A tyrosine, with its broad aromatic ring and hydrogen-bonding hydroxyl, is the most distinctive residue on the patch of protein considered here. It sits on a beta strand of our target, the Holliday junction branch migration complex subunit RuvA from Ureaplasma urealyticum serovar 10.

Target sequence: MNYLVFKVIYANANVVIGEHNFIGYQIRVPKDYELEVNKFCKLYLYEYASIMPNKNLIIKDLYGFRTYNERLLFIDLISINSIGPKTAINILKYDINLIIDAIATKDVDFLATIKGVNQRSANLICDQLNYKYINKVSEKNPWAKELSIGLENLGYDKKDIEYAITKVKVDTQQNIDISEIIGCAIKEISLRHEN

The starting design is a 79-residue minibinder: DNNWEVDEVISFQLEDKNGRKYMSWLAIGEDKAEALFVDYEGESSKFTAKSFLKFVKKNGLRFVSKEVEELVRELAEKE

A model of the two together, with the target as the first chain:
């Protein structure tokens, strides 16, 4: 099940109950999405199946997310052997952009501050997911394409360009001057190469 | 206060004097519980365990399940 449009019957910080075609769905959520009771909403769903070892029973839980990218990150996280749904939910309590940035920059120390994430799990997250999420940082930043073109025209190689894109921080609430961003990127590349 | 963790959700039915059935839910956490009632127009209302028992009595409703009624009364005494 990829997504569901439903009427909100109940919403709390970790549980949503929704009605669709006279069927009630219990949906586990990472945080209070501020859903309005008695209104229709859409959540991206993932059904997680587990086995109760003591009873030989299959249990299925529905997890729900506000955005497609939150759902995708949840799936990626639970694919890591040491990370279950509870830990992945704790990670997704944070702003998804903070988590993506931490993965893209291999910020193991930040990830290890999250409940249920120890140093080894944080290293595994970065090692296994960095290749996926380094490009997503570029895609979410509208200036990244222009920066990449500008640095390439100045003769920087692909490795330095990709590094600069992950390191330069831009306030999207302000007007963005590409010349200023290029200057910051050159500074970051120079700092990387200092002895 | 929406900052509490729900451990268990139970669905159950209420019945009025005319035999009409209504859907309800009970969200149970470690220190809190909330009951939900959906009317015949599809609108949901939220209650504490105590206020739910008052609402059920005031509106001439009864629990279809005796076990659920006992659970709601037990939760109400903890409030």
């Amino acid at each position: 099940m990829n997504y569901l449009v439903f009427k909100v019957i109940y919403a709390n910080a970790n549980v949503v109950i929704g009605e669709h075609n006279f069927i009630g769905y219990q949906i586990r959520v990472p945080k209070d999405y501020e859903l309005e009771v008695n209104k229709f909403c859409k959540l991206y769903l993932y059904e997680y199946a587990s086995i109760m070892p003591n009873k030989n029973l299959i249990i299925k839980d529905l997890y729900g997310f506000r955005t497609y990218n939150e759902r995708l990150l949840f799936i990626d996280l639970i694919s890591i052997n040491s990370i279950g749904p509870k830990t992945a939910i704790n990670i997704l309590k944070y702003d998804i952009n903070l988590i993506i940035d931490a993965i893209a920059t291999k910020d193991v120390d930040f990830l290890a501050t999250i409940k249920g994430v120890n140093q080894r799990s944080a290293n595994l997250i970065c090692d296994q997911l960095n290749y996926k999420y380094i490009n997503k940082v570029s895609e979410k930043n509208p200036w990244a394409k222009e920066l990449s073109i500008g640095l390439e025209n100045l003769g920087y190689d692909k490795k330095d360009i990709e590094y600069a894109i992950t390191k330069v921080k831009v306030d999207t609430q302000q007007n963005i001057d590409i010349s200023e961003i290029i200057g910051c990127a050159i500074k970051e590349i120079s700092l990387r190469h200092e002895n | 206060d929406n900052n509490w963790e729900v451990d268990e959700v139970i669905s159950f039915q209420l019945e009025d004097k005319n035999g009409r059935k209504y859907m309800s839910w009970l969200a149970i956490g470690e220190d809190k519980a909330e009951a939900l009632f959906v009317d015949y127009e599809g609108e949901s209302s939220k209650f504490t365990a105590k206020s739910f028992l008052k609402f059920v009595k005031k509106n001439g409703l009864r629990f279809v399940s005796k076990e659920v009624e006992e659970l709601v009364r037990e939760l109400a005494e903890k409030e």

All structures and outcomes here are computed, with effects on binding predicted from modelled interfaces rather than measured. Each variant is made from, and compared with, the best design so far, called the current lead. The starting design cannot be placed reliably on the target.

## Variant 1: A27L

The predicted effect of A27L is positive, and it becomes the current lead. With alanine at this position on the binder's second strand, there is no dependable picture of the complex. Leucine rests against the target's Y10, which suggests that the longer hydrophobic side chain gives the ring a surface that a methyl group cannot supply.

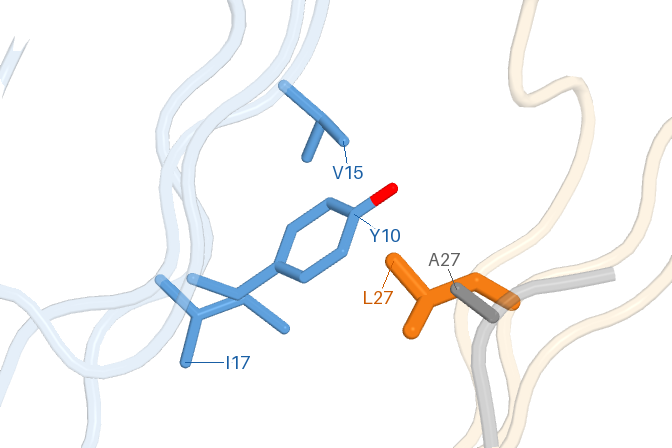
A27L beside target residues Y10, V15 and I17, with the old side chain in gray, the new one in orange and the target's residues in blue. These views use one predicted model apiece and draw its polar contacts as dashes; only those that persist from model to model count as bonds in the text.

## Variant 2: W25F

W25F is predicted to bind more weakly and is dropped. On the second strand, tryptophan lies against the target's I17 and G24, while the smaller phenylalanine reaches only I17. Elsewhere, binder E43 loses its salt bridge to target K7, although binder N3 and E5 pick up contacts with target K159 and K86. Reduced packing, the lost bridge or both may be responsible.

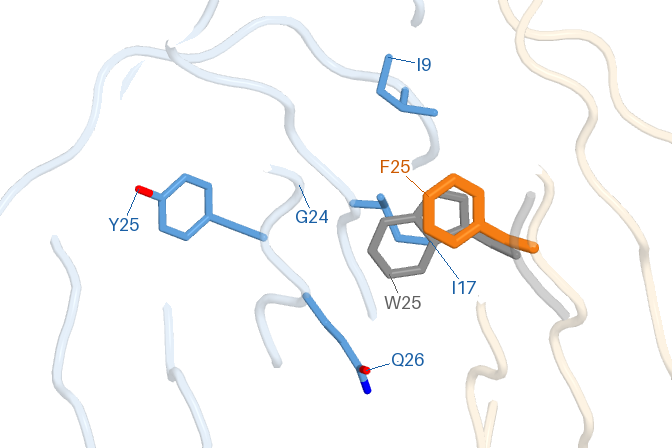
W25F on the binder, with the target's I9, I17, G24, Y25 and Q26.

## Variant 3: V6A/G42F/S45G

V6A/G42F/S45G is predicted to be probably deleterious, so the lead stands. In the binder's opening loop, A6 keeps a backbone hydrogen bond to target N14 and adds one to R28, but gives up valine's packing against V15. On the fourth strand, F42 loses glycine's backbone hydrogen bond to target K7, while position 45 has no lasting contact either way. Other contacts shift too, and no single mutation can be blamed.

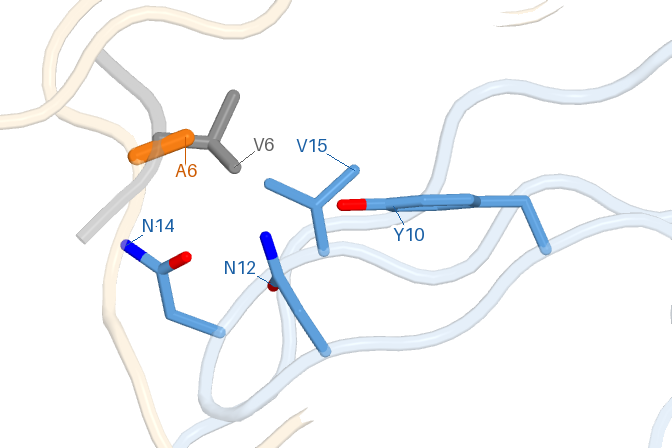
V6A with target residues Y10, N12, N14 and V15.

## Variant 4: R20K

R20K is expected to help and is carried forward. The swap preserves a positive charge on the binder's second strand. Neither arginine nor lysine consistently touches the target, so the contacts do not explain the gain.

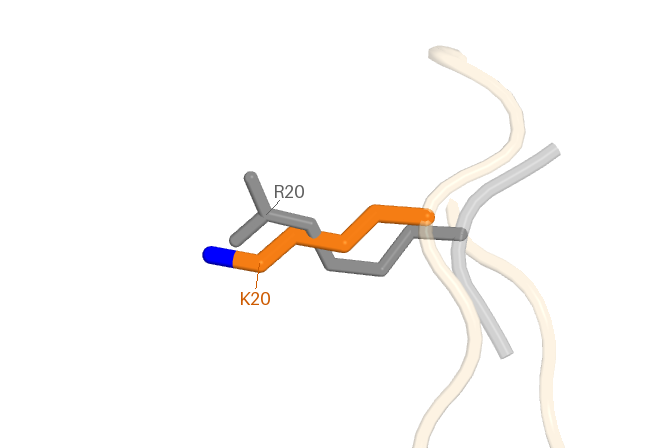
R20K, with no target residue near enough to draw.

## Variant 5: W25Y/L27A/E43G

Together, W25Y/L27A/E43G are predicted to destabilize the complex, and the lead is unchanged. The binder no longer has a reliable placement. In the lead, W25 packs against the target's I17 and G24, L27 covers Y10 and I17, and E43 forms a salt bridge with K7 and a hydrogen bond with N38. Cutting back the leucine and glutamate plausibly removes important support, in keeping with the start, which also has A27.

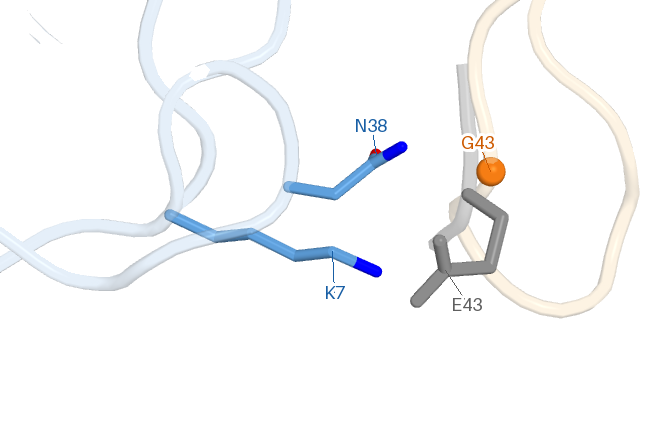
E43G with the target's K7 and N38.

## Variant 6: E15K/W25Y/L36V

E15K/W25Y/L36V is predicted to bind more tightly and takes over as the current lead. Binder Y25 keeps tryptophan's contact with target I17 and trades G24 for I9, so its ring meets both isoleucines. On the third strand, V36 sits against target Y10 as leucine did, and position 15 has no steady partner before or after. The credit cannot be divided, but Y25 is evidently tolerated, which points suspicion in variant 5 toward the other mutations.

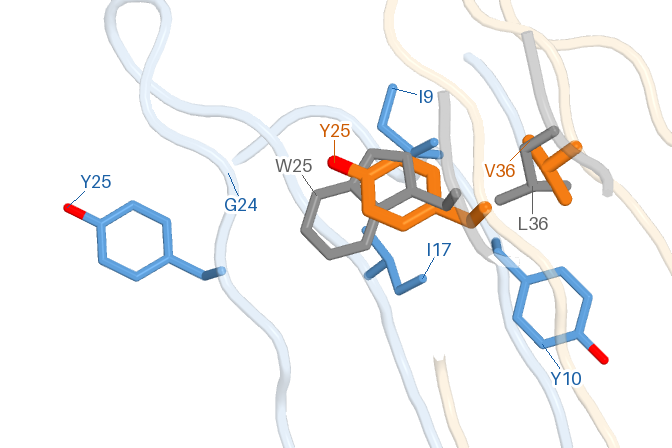
The binder's W25Y and L36V, with the target's I9, Y10, I17, G24 and Y25.

## Variant 7: E8D/K20R/A49V

The prediction for E8D/K20R/A49V is neutral, and the mutations are not kept. These positions, on the first strand, second strand and first helix, make no sustained target contact in either form. The opening loop loses some contact with target N12, while binder V6 gains a backbone hydrogen bond to target R28. Arginine's return carries no net cost in this company, a reason not to read much into R20K.

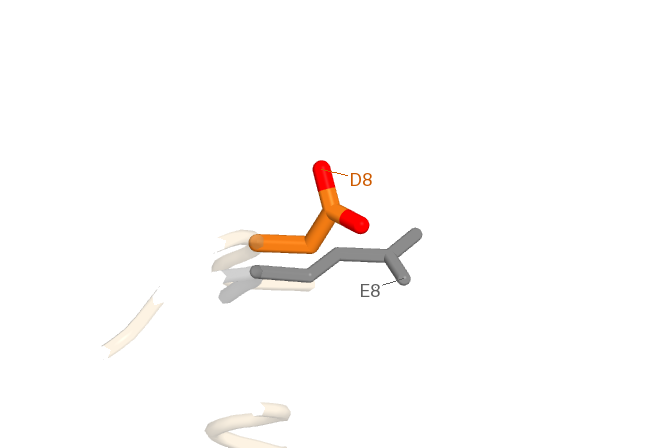
E8D, with no target residue within drawing range.

## Variant 8: E5H/L27I/E43I

E5H/L27I/E43I is expected to make little difference, leaving the lead in place. Where binder E5 only grazes target N14, histidine packs against it and forms a hydrogen bond. I27 meets target Y10 just as leucine does. However, I43 gives up the salt bridge to target K7 and most contact with N38, and binder W4 loses its backbone bond to target N12. Gains and losses may cancel, but the salt bridge does not appear indispensable.

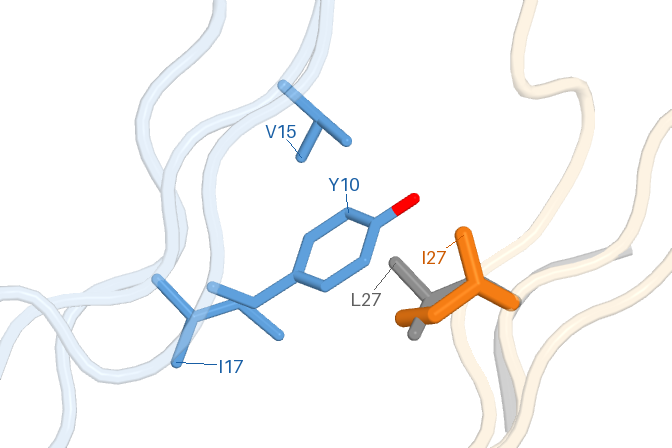
L27I alongside target residues Y10, V15 and I17.

## Variant 9: N2S/W4E/S44Y

The predicted effect of N2S/W4E/S44Y is strongly negative, and the variant is discarded. No convincing arrangement of the complex remains. In the lead, N2 and W4 hold the target's N12–A13 loop through backbone hydrogen bonds, while S44 on the fourth strand bonds to target N38 and the backbone of I9. Tyrosine may be too bulky for serine's close-fitting role, though the loop mutations could also contribute.

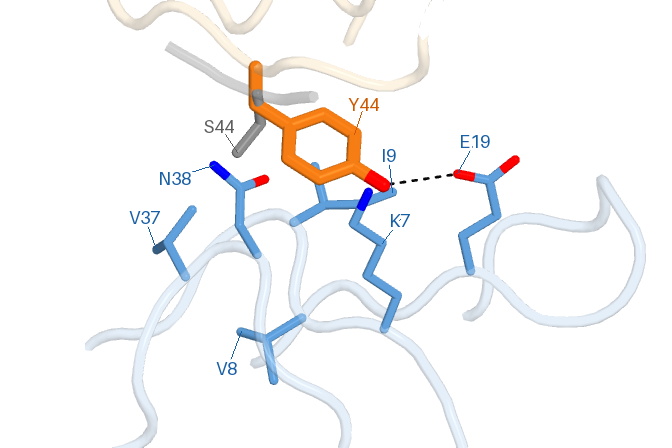
S44Y among the target's K7, V8, I9, E19, V37 and N38.

## Variant 10: N2A/E5S/V36L

N2A/E5S/V36L is predicted to bind much more weakly, so the lead holds. Binder A2 retains the backbone pairing with target A13 but merely packs against N12, losing the hydrogen bond. S5 gains a bond to target N14, and L36 still touches Y10. Farther off, binder V6 and Y25 lose their packing against target N12 and I9, respectively, and the backbone bond to target K7 moves from binder G42 to E41. This suggests a broader shift in fit, whose source is not isolated.

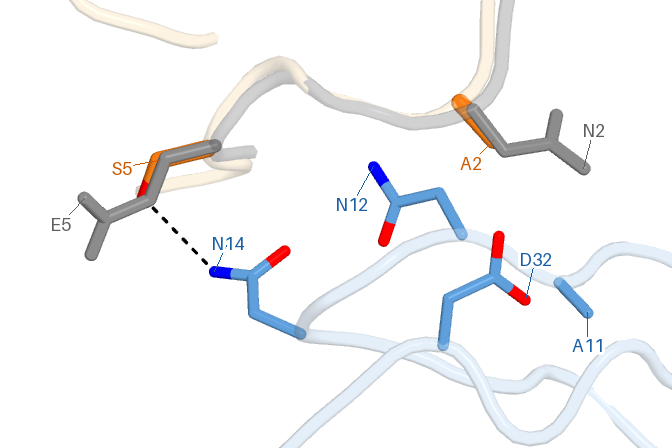
N2A and E5S with target residues A11, N12, N14 and D32.

## Variant 11: D7E/K32R/Y40K

D7E/K32R/Y40K is predicted to be slightly beneficial and becomes the current lead. Position 7 on the first strand and position 32 in a loop keep their charges, while loop position 40 exchanges an aromatic ring for a positive charge. None engages the target steadily before or after, leaving the small gain unexplained.

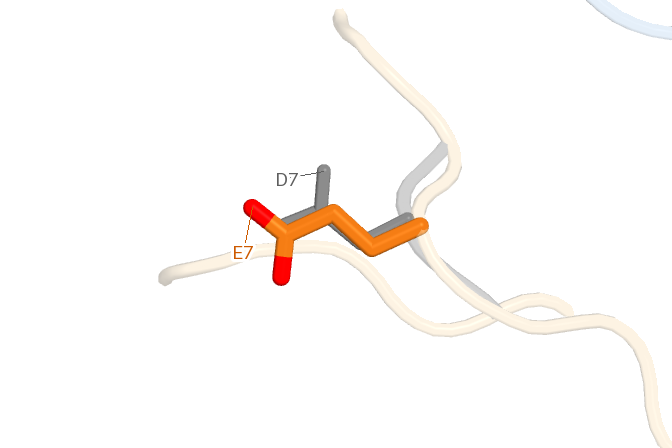
D7E, with no target residue close enough to appear.

## Variant 12: K57E

K57E is predicted to be neutral and is not adopted. It reverses a charge on the binder's first helix, where neither side chain has a regular target partner. Binder N2 and V6 both lose contact with target N12, so losing those contacts need not be costly in itself.

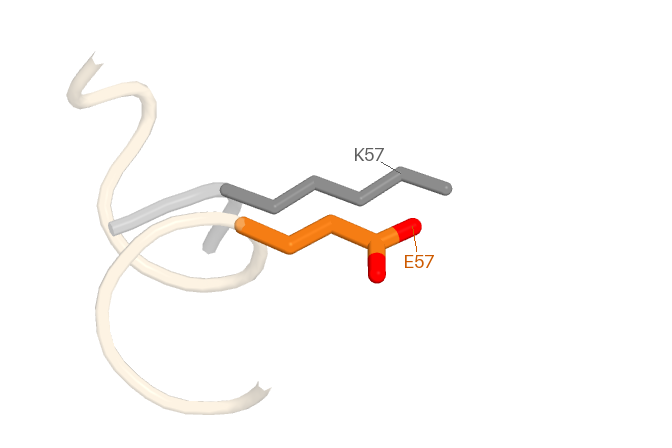
K57E, too far from the target for any of its residues to be drawn.

## Variant 13: V9S/G42R/E43H

V9S/G42R/E43H is expected to hurt, and the lead stays. On the first strand, S9 replaces valine's packing against target Q26 with a hydrogen bond. R42 keeps the backbone bond to target K7, adds a salt bridge with E19 and leans on F22. H43 hydrogen-bonds to target N38 but loses the bridge to K7. Polar groups must shed water to pair up, so the new contacts may not repay what is lost.

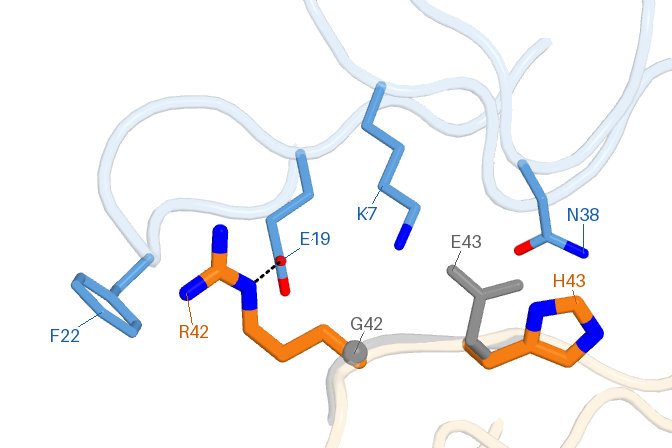
G42R and E43H with the target's K7, E19, F22 and N38.

## Variant 14: N2E/V9Q/E43L

N2E/V9Q/E43L is predicted to destabilize the complex greatly and is set aside. Binder E2 loses asparagine's backbone bonds to target N12 and A13, and neighboring binder D1 ends up near target D32, where like charges may repel. L43 still touches target N38 but cannot form a salt bridge with K7. Q9 adds packing against target I17 and a hydrogen bond to Q26, apparently too little to compensate.

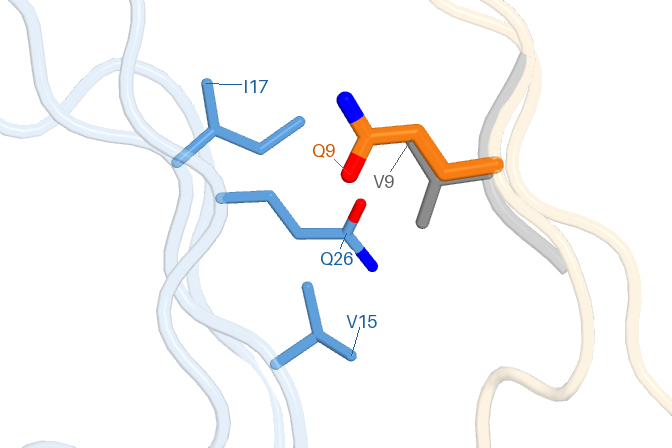
V9Q beside target residues V15, I17 and Q26.

## Variant 15: N2T/V9T/G42D

For N2T/V9T/G42D the predicted effect is negative, and the lead is retained. Binder T2 keeps the backbone pairing with target A13 and hydrogen-bonds to D32, but its bond to N12 gives way to packing. T9 preserves the packing against target Q26 and adds a hydrogen bond. D42 maintains the backbone bond to target K7 while placing a negative charge near E19. That repulsion is one plausible cost, and the altered loop is another.

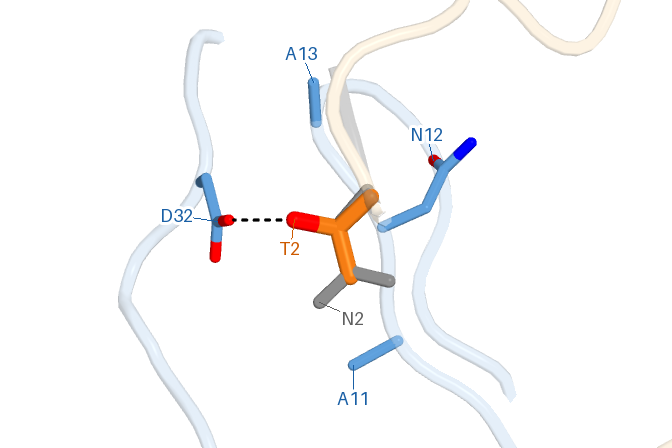
N2T with the target's A11, N12, A13 and D32.

## What this target wants

The best design overall is variant 11, which carries D7E/E15K/R20K/W25Y/A27L/K32R/L36V/Y40K. It is predicted to bind far more tightly than the start, with moderate confidence in its modelled interface.

Final sequence: DNNWEVEEVISFQLKDKNGKKYMSYLLIGEDRAEAVFVDKEGESSKFTAKSFLKFVKKNGLRFVSKEVEELVRELAEKE

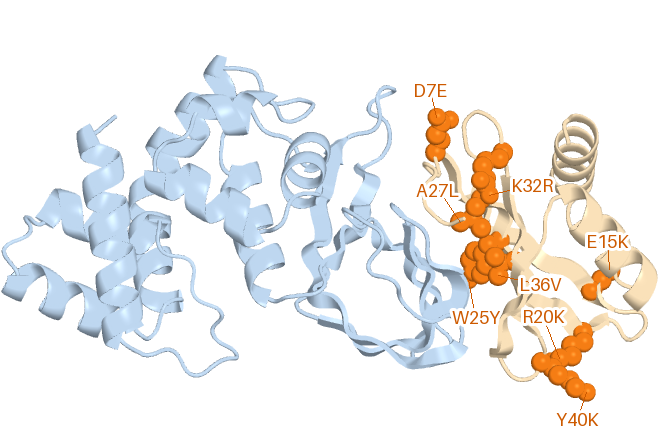
The whole final complex, with the target in pale blue, the binder in pale orange and side chains that differ from the start as orange spheres.

The predictions favor a binder that surrounds the target's Y10. Binder L27, V36 and K46 pack against it, and E34 supplies a hydrogen bond. The clearest evidence is for a sizable aliphatic side chain at position 27, where leucine alone improves on alanine and isoleucine appears tolerated. Nearby, binder position 25 suits tyrosine or tryptophan against target I17, whereas phenylalanine fares worse than tryptophan.

Along the binder's fourth strand, the favored arrangement is glycine at 42, with its backbone bonded to target K7, glutamate at 43 pairing with that lysine, and a small serine at 44 bonding to target I9 and N38. At the binder's N-terminal end, N2, W4 and V6 make backbone hydrogen bonds to the target's N12–N14 loop, while the compact hydrophobic V6 and V9 rest against target V15 and Q26.

Every variant that replaces binder N2, V9 or G42 is predicted to do worse, or probably worse, as is the one replacing W4 and S44, though these mutations always come in combination. The predictions therefore favor keeping those residues, and avoiding alanine at 27, bulk at 42 or 44, and negative charges beside the target's E19 or D32. Extra hydrogen bonds and salt bridges are no guarantee of a predicted gain when the existing fit is disturbed.